# Tuning a nanobody against an XRE-family helix-turn-helix domain

The target is the XRE-family HTH domain of a DNA-binding transcriptional regulator from Acidaminococcaceae.

Target sequence: MSETKSFQEKCRRLGAKIKYYRTIGGMNQTVLANKLGISYQYLSRIECGKQSPSFPLLVALAEELHVDMAELVSERDSRRF

Starting nanobody, numbered sequentially rather than by an antibody scheme: QVQLQESGGGLVQAGGSLRLSCAASRSLRKSSLMNWYRQPPGMQRELVATITGGGRTYYADSVKGRFTISRDRARNTVYLQMNSLKPEDTGVYYCNAIEIDDATGTESHYWGQGTQVTVSS

All structures and outcomes here, whether binding strengthens, weakens or holds steady, are computational predictions, not measurements.

## D102E

Binder Asp102, in CDR3, rests against target Ser39. What happens when D102E keeps the charge but lengthens the side chain by one carbon?

The design ranks higher and becomes the parent sequence. Glu102 lies against target Ile38, Ser39 and Tyr42 and hydrogen-bonds to both the side chain and backbone of Ser39, while its own backbone bonds to target Arg45. The extra reach probably brings the carboxylate to partners that aspartate misses.

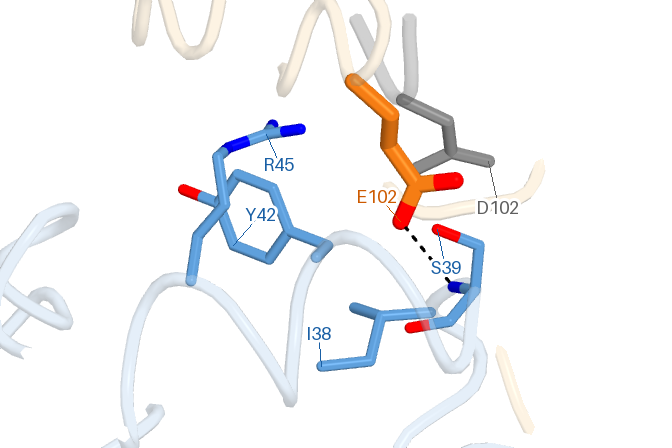
D102E beside target Ile38, Ser39, Tyr42 and Arg45, with the old side chain gray, the new one orange and target residues blue. Only one of the repeated predictions is pictured each time, with dashes for its possible hydrogen bonds; a bond that most other predictions lack is treated as absent in the text.

## L33Q and G54L

Binder Leu33, in CDR1, contacts target Pro56 and Leu57, while Gly54, in CDR2, grazes the target from Asn34 to Gly37. How do a polar glutamine and a bulky leucine fare in their respective places?

The pair comes out far behind in the prediction, with no reliable bound arrangement. Lost hydrophobic contact or a crowded loop could be responsible, but the two effects cannot be separated.

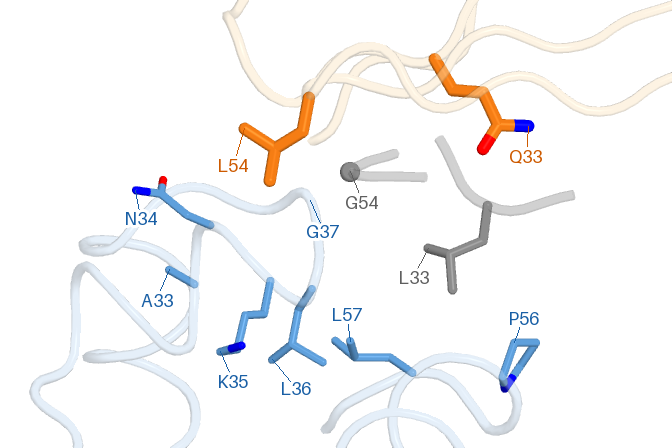
L33Q and G54L with target Ala33 through Gly37, Pro56 and Leu57.

## I100K

Binder Ile100, in CDR3, leans on target Tyr42. Can lysine, a long carbon chain with a charged tip, do the same job?

The calculation strongly disfavors it and cannot place the nanobody with confidence. The tyrosine ring probably suits a compact, nonpolar neighbor better than a flexible, charged one.

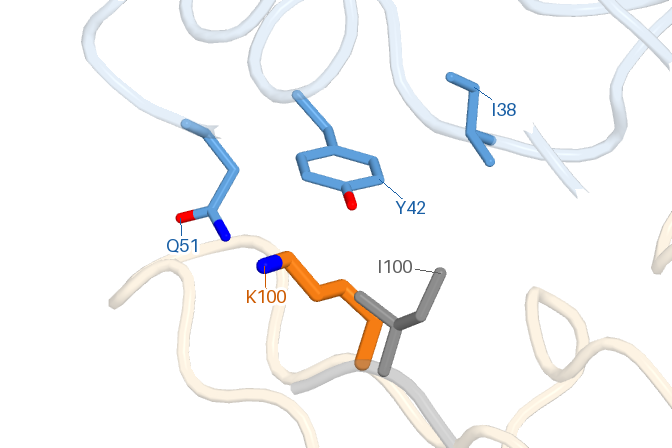
I100K with target Ile38, Tyr42 and Gln51.

## I98E

Binder Ile98, also in CDR3, sits against target Pro56. What does an acidic side chain do here?

This design ranks lower. Glu98 still touches Pro56 and adds a hydrogen bond to target Ser54, but binder Glu102 loses its backbone bond to target Arg45. The new bond may not repay the cost of drawing a charge out of water and against a nonpolar surface.

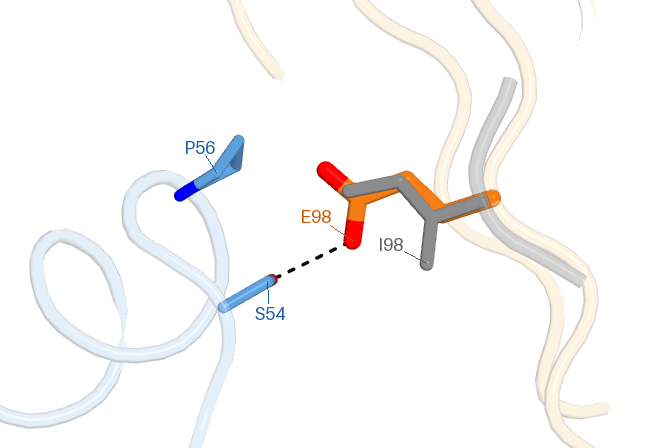
I98E with target Ser54 and Pro56.

## Y58I and E107Y

Binder Tyr58, in CDR2, covers target Ala60, Glu63 and Glu64 and hydrogen-bonds to Glu64. Binder Glu107, in CDR3, hydrogen-bonds to target Tyr42. What follows from removing one aromatic ring and introducing another?

Together the mutations are predicted to be very harmful, and no dependable complex emerges. Each replaces a hydrogen-bonding side chain, so either or both could be at fault.

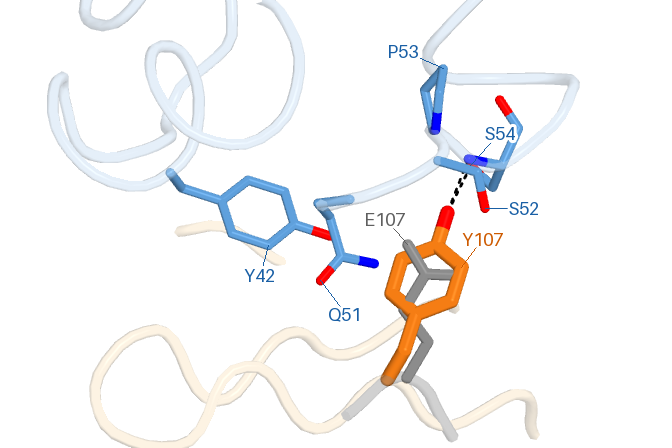
E107Y with target Tyr42 and Gln51 through Ser54.

## Y58N

Asparagine can donate a hydrogen bond, as binder Tyr58 does to target Glu64. Can it stand in for the tyrosine along this target helix?

The design falls far behind the parent sequence, and its placement on the target is uncertain. Asparagine is probably too short to reproduce either the ring's broad contact or the hydroxyl's reach.

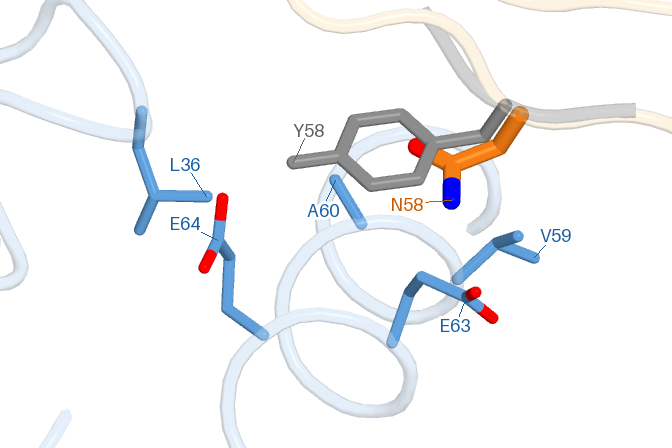
Y58N with target Leu36, Val59, Ala60, Glu63 and Glu64.

## T52L

In the parent sequence, binder Thr52 in CDR2 touches target Leu36 and hydrogen-bonds to the backbone of target Lys35. How does the larger, nonpolar leucine compare?

It is disfavored by the calculation. Leu52 gives up the hydrogen bond, keeps the Leu36 contact and extends to target Ala60. Touching more of the target need not mean fitting it better, and leucine's length or shape may be awkward here.

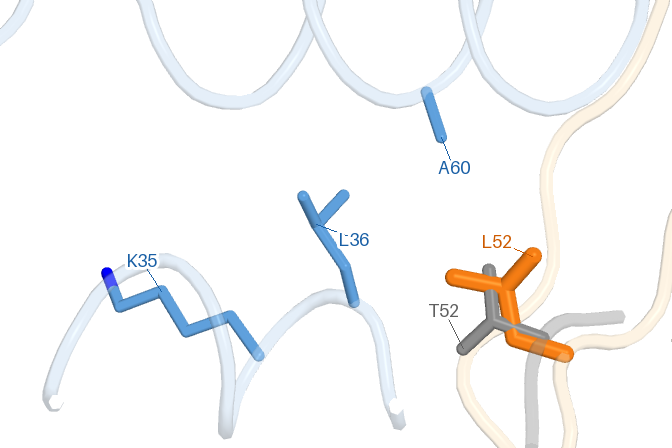
T52L with target Lys35, Leu36 and Ala60.

## T50Y

Binder Thr50, in CDR2, only brushes target Pro56. What happens when a tyrosine ring takes its place?

The design ranks much lower, with no convincing docked structure. A light contact does not imply spare room, and the ring plausibly obstructs the binder residues already gathered around Pro56.

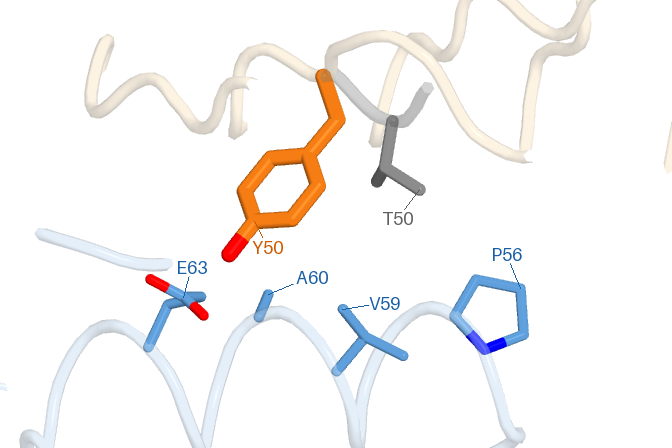
T50Y with target Pro56, Val59, Ala60 and Glu63.

## A103E and T104S

Binder Ala103 and Thr104, in CDR3, make no lasting contact with the target. Does changing them to glutamate and serine matter?

The pair comes out ahead in the prediction and joins D102E in the parent sequence. Glu103 makes glancing contact with target Arg45, while Ser104 has no steady partner. Charge attraction or a shift in loop shape might help, but the contacts explain little, and neither mutation can be credited alone.

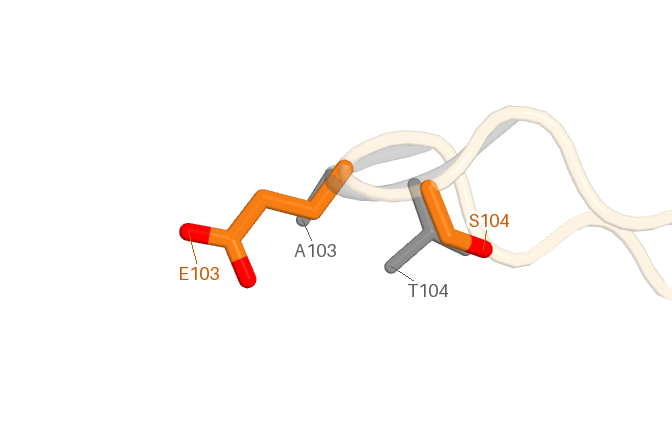
A103E and T104S, with no target residue near enough to draw.

## Y58I

Binder Tyr58 still spans target Ala60, Glu63 and Glu64, with its hydrogen bond to Glu64. What does isoleucine do there when binder Glu107 is left alone?

The design ranks lower. Ile58 meets target Val59, Ala60 and Glu63 but loses Glu64. Nearby, binder Gly54 gains a backbone bond with target Leu36, binder Arg56 leaves target Lys35 and gains a salt bridge with Glu63, and binder Leu47 parts from target Pro56.

These shifts apparently fail to replace the tyrosine. The milder loss suggests that E107Y added harm earlier, although the parent sequence has since changed.

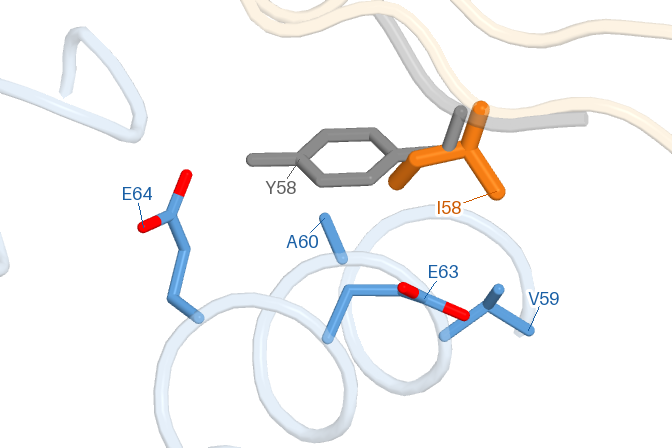
Y58I with target Val59, Ala60, Glu63 and Glu64.

## G53I

Binder Gly53, in CDR2, skims target Leu36 and Gly37. What comes of giving it a branched hydrophobic side chain?

The mutation is predicted to be harmful, and Ile53 hardly reaches Gly37. Binder Arg56 gains packing against target Glu64, and binder Lys64 pairs with target Glu63. However, binder Thr52 loses its bond to target Lys35, and binder Glu102 loses contact with target Ile38. Such scattered changes suggest that the added bulk shifts how the nanobody sits.

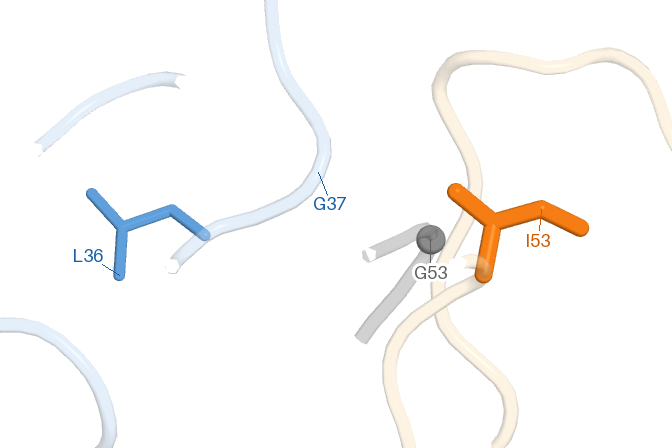
G53I with target Leu36 and Gly37.

## E102K

Binder Glu102 contacts target Ile38, Ser39 and Tyr42, with hydrogen bonds to Ser39 and, through its backbone, to target Arg45. Would a long side chain of the opposite charge serve?

Lysine is heavily disfavored, leaving no trustworthy binding geometry. Its amine cannot accept the hydrogen bonds from Ser39 and may be repelled by Arg45, so length alone seems insufficient.

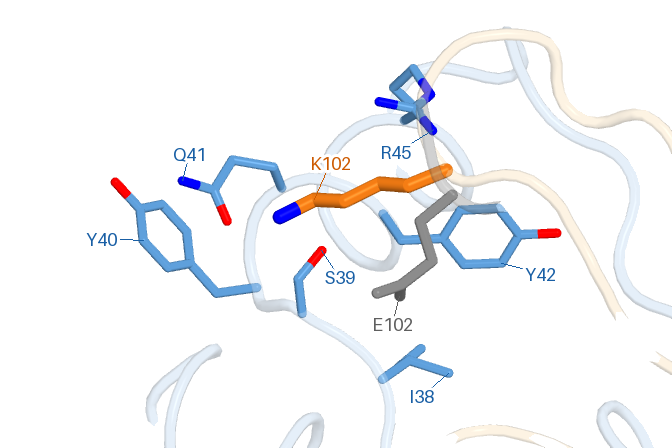
E102K laid onto the parent sequence's pose, with target Ile38 through Tyr42 and Arg45.

## T52V

Binder Thr52 touches target Leu36 and bonds to the backbone of target Lys35. Valine has nearly the same shape, with a methyl in place of the hydroxyl. Which way does that trade go?

The calculation favors it, and T52V enters the parent sequence. Val52 keeps the Leu36 contact without the hydrogen bond. Binder Thr50 now settles against target Pro56, and binder Lys64 forms a salt bridge with target Glu63. Set beside T52L, this suggests that a nonpolar side chain helps here provided it stays compact.

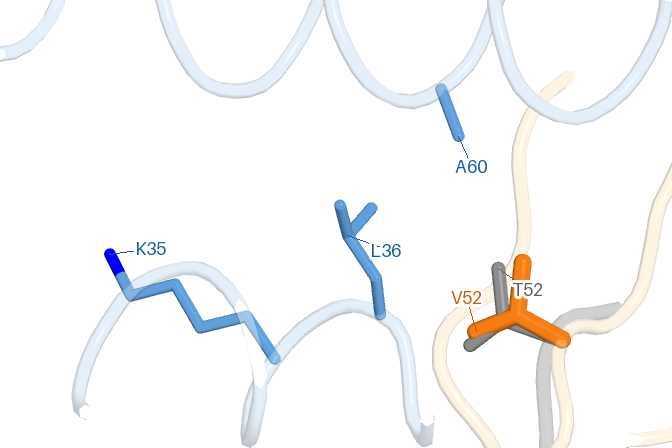
T52V with target Lys35, Leu36 and Ala60.

## G53R and E107R

Binder Gly53 lightly touches target Leu36 and Gly37, and binder Glu107 hydrogen-bonds to target Tyr42. What if both become arginine?

The design comes out far behind in the prediction. Arg53 contacts target Gly37 and bonds to its backbone, while Arg107 bonds to the backbone of target Ser52 instead of to Tyr42. Binder Thr50 loses its packing against target Pro56. The new bonds may not offset the lost contacts and added positive charge, though each mutation's share is unknown.

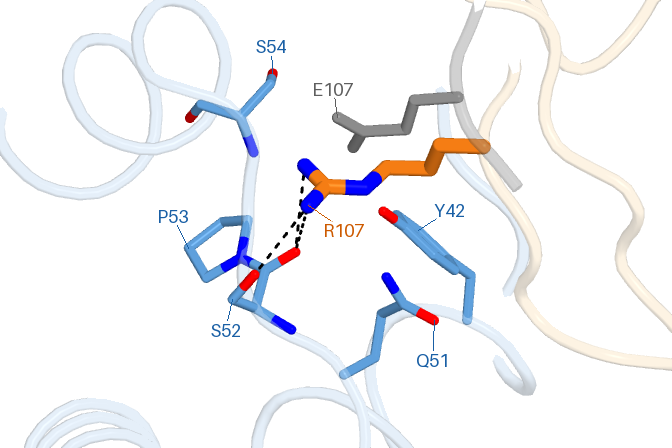
E107R with target Tyr42 and Gln51 through Ser54.

## G54A

Binder Gly54 lies just within reach of target Leu36 and Gly37. What difference does one methyl group make?

It is predicted to be harmless, ranking about level with the parent sequence, which keeps its glycine. Ala54 makes only faint contact with target Asn34 through Gly37. There seems to be room for a methyl but little for it to gain.

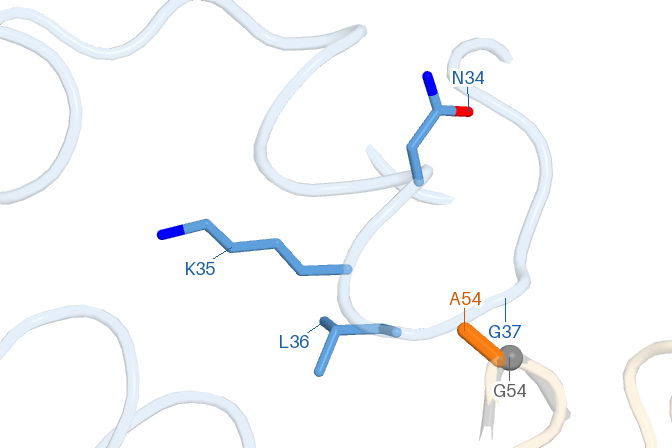
G54A with target Asn34, Lys35, Leu36 and Gly37.

## Y58K

Binder Tyr58 lies across target Ala60 and the acidic pair Glu63 and Glu64. How does a positively charged lysine fare in that setting?

It ranks far lower, and the calculation finds no secure way to seat the nanobody. Opposite charge apparently cannot substitute for a flat ring and a well-placed hydroxyl, perhaps because exposed salt bridges must compete with water.

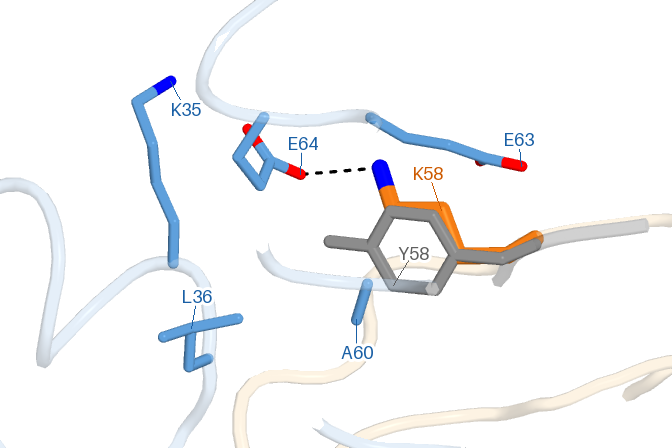
Y58K with target Lys35, Leu36, Ala60, Glu63 and Glu64.

## V52T and Y58F

Binder Val52 touches target Leu36, while binder Tyr58 covers target Ala60, Glu63 and Glu64 and bonds to Glu64. What happens when position 52 regains a hydroxyl and position 58 loses one?

The combination is strongly disfavored by the calculation. Phe58 keeps the ring's contacts but lacks the hydrogen bond. Thr52 bonds to the target's Lys35 backbone again, and binder Gly53 gains a backbone bond with Leu36. Binder Thr50 and Lys64 lose the contacts that arrived with T52V.

Undoing that mutation likely explains part of the drop. Its size hints that the tyrosine hydroxyl matters too, but Y58F is not tested alone.

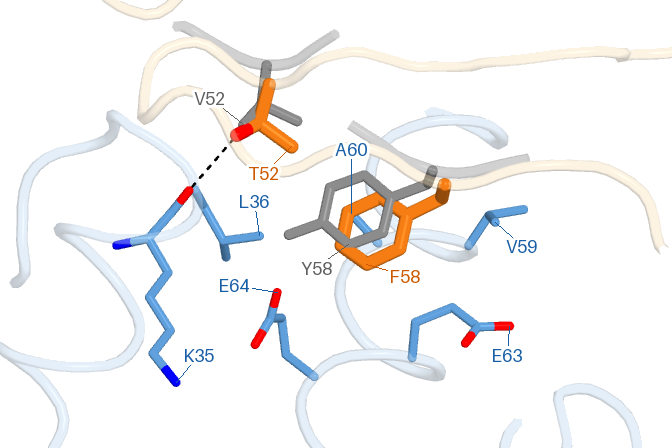
V52T and Y58F with target Lys35, Leu36, Val59, Ala60, Glu63 and Glu64.

## The resulting nanobody

The best design carries T52V, D102E, A103E and T104S. It ranks far higher than the starting nanobody, and its interface is predicted with confidence.

Final sequence: QVQLQESGGGLVQAGGSLRLSCAASRSLRKSSLMNWYRQPPGMQRELVATIVGGGRTYYADSVKGRFTISRDRARNTVYLQMNSLKPEDTGVYYCNAIEIDEESGTESHYWGQGTQVTVSS

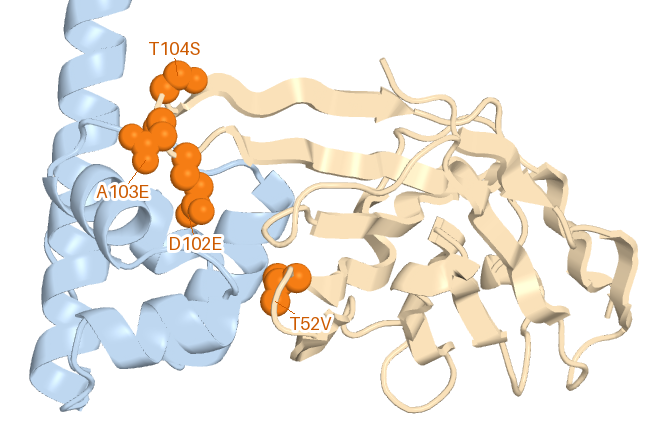
The whole final complex, with the target pale blue, the binder pale orange and the side chains changed from the start shown as orange spheres.

## What this target wants from a binder

The predictions favor a mostly nonpolar surface around target Pro56, supplied by binder Leu33, Leu47 and Ile98 alongside the small polar Asn35 and Thr50. A negative charge at binder position 98 or a large ring at 50 is disfavored.

Along the target helix bearing Ala60, Glu63 and Glu64, the calculation prefers tyrosine at binder position 58, probably for both its ring and its hydroxyl. Binder Arg56 and Lys64 provide the salt bridges there. Against target Leu36, compact valine at binder position 52 outranks threonine and leucine. Binder positions 53 and 54 appear best kept small, with alanine tolerated at 54.

Around target Ser39 and Tyr42, the favored CDR3 has hydrophobic Ile100 and the hydrogen-bond acceptors Glu102 and Glu107, while its Gly105 backbone bonds to target Gln51. Binder Glu103 and Ser104 are favored as a pair, for unclear reasons. Every design that adds positive charge to this loop ranks far lower.

Overall, the predictions favor modest changes in reach and polarity that preserve the existing fit. They argue against adding bulk, or putting charge on a nonpolar contact, merely to gain another interaction.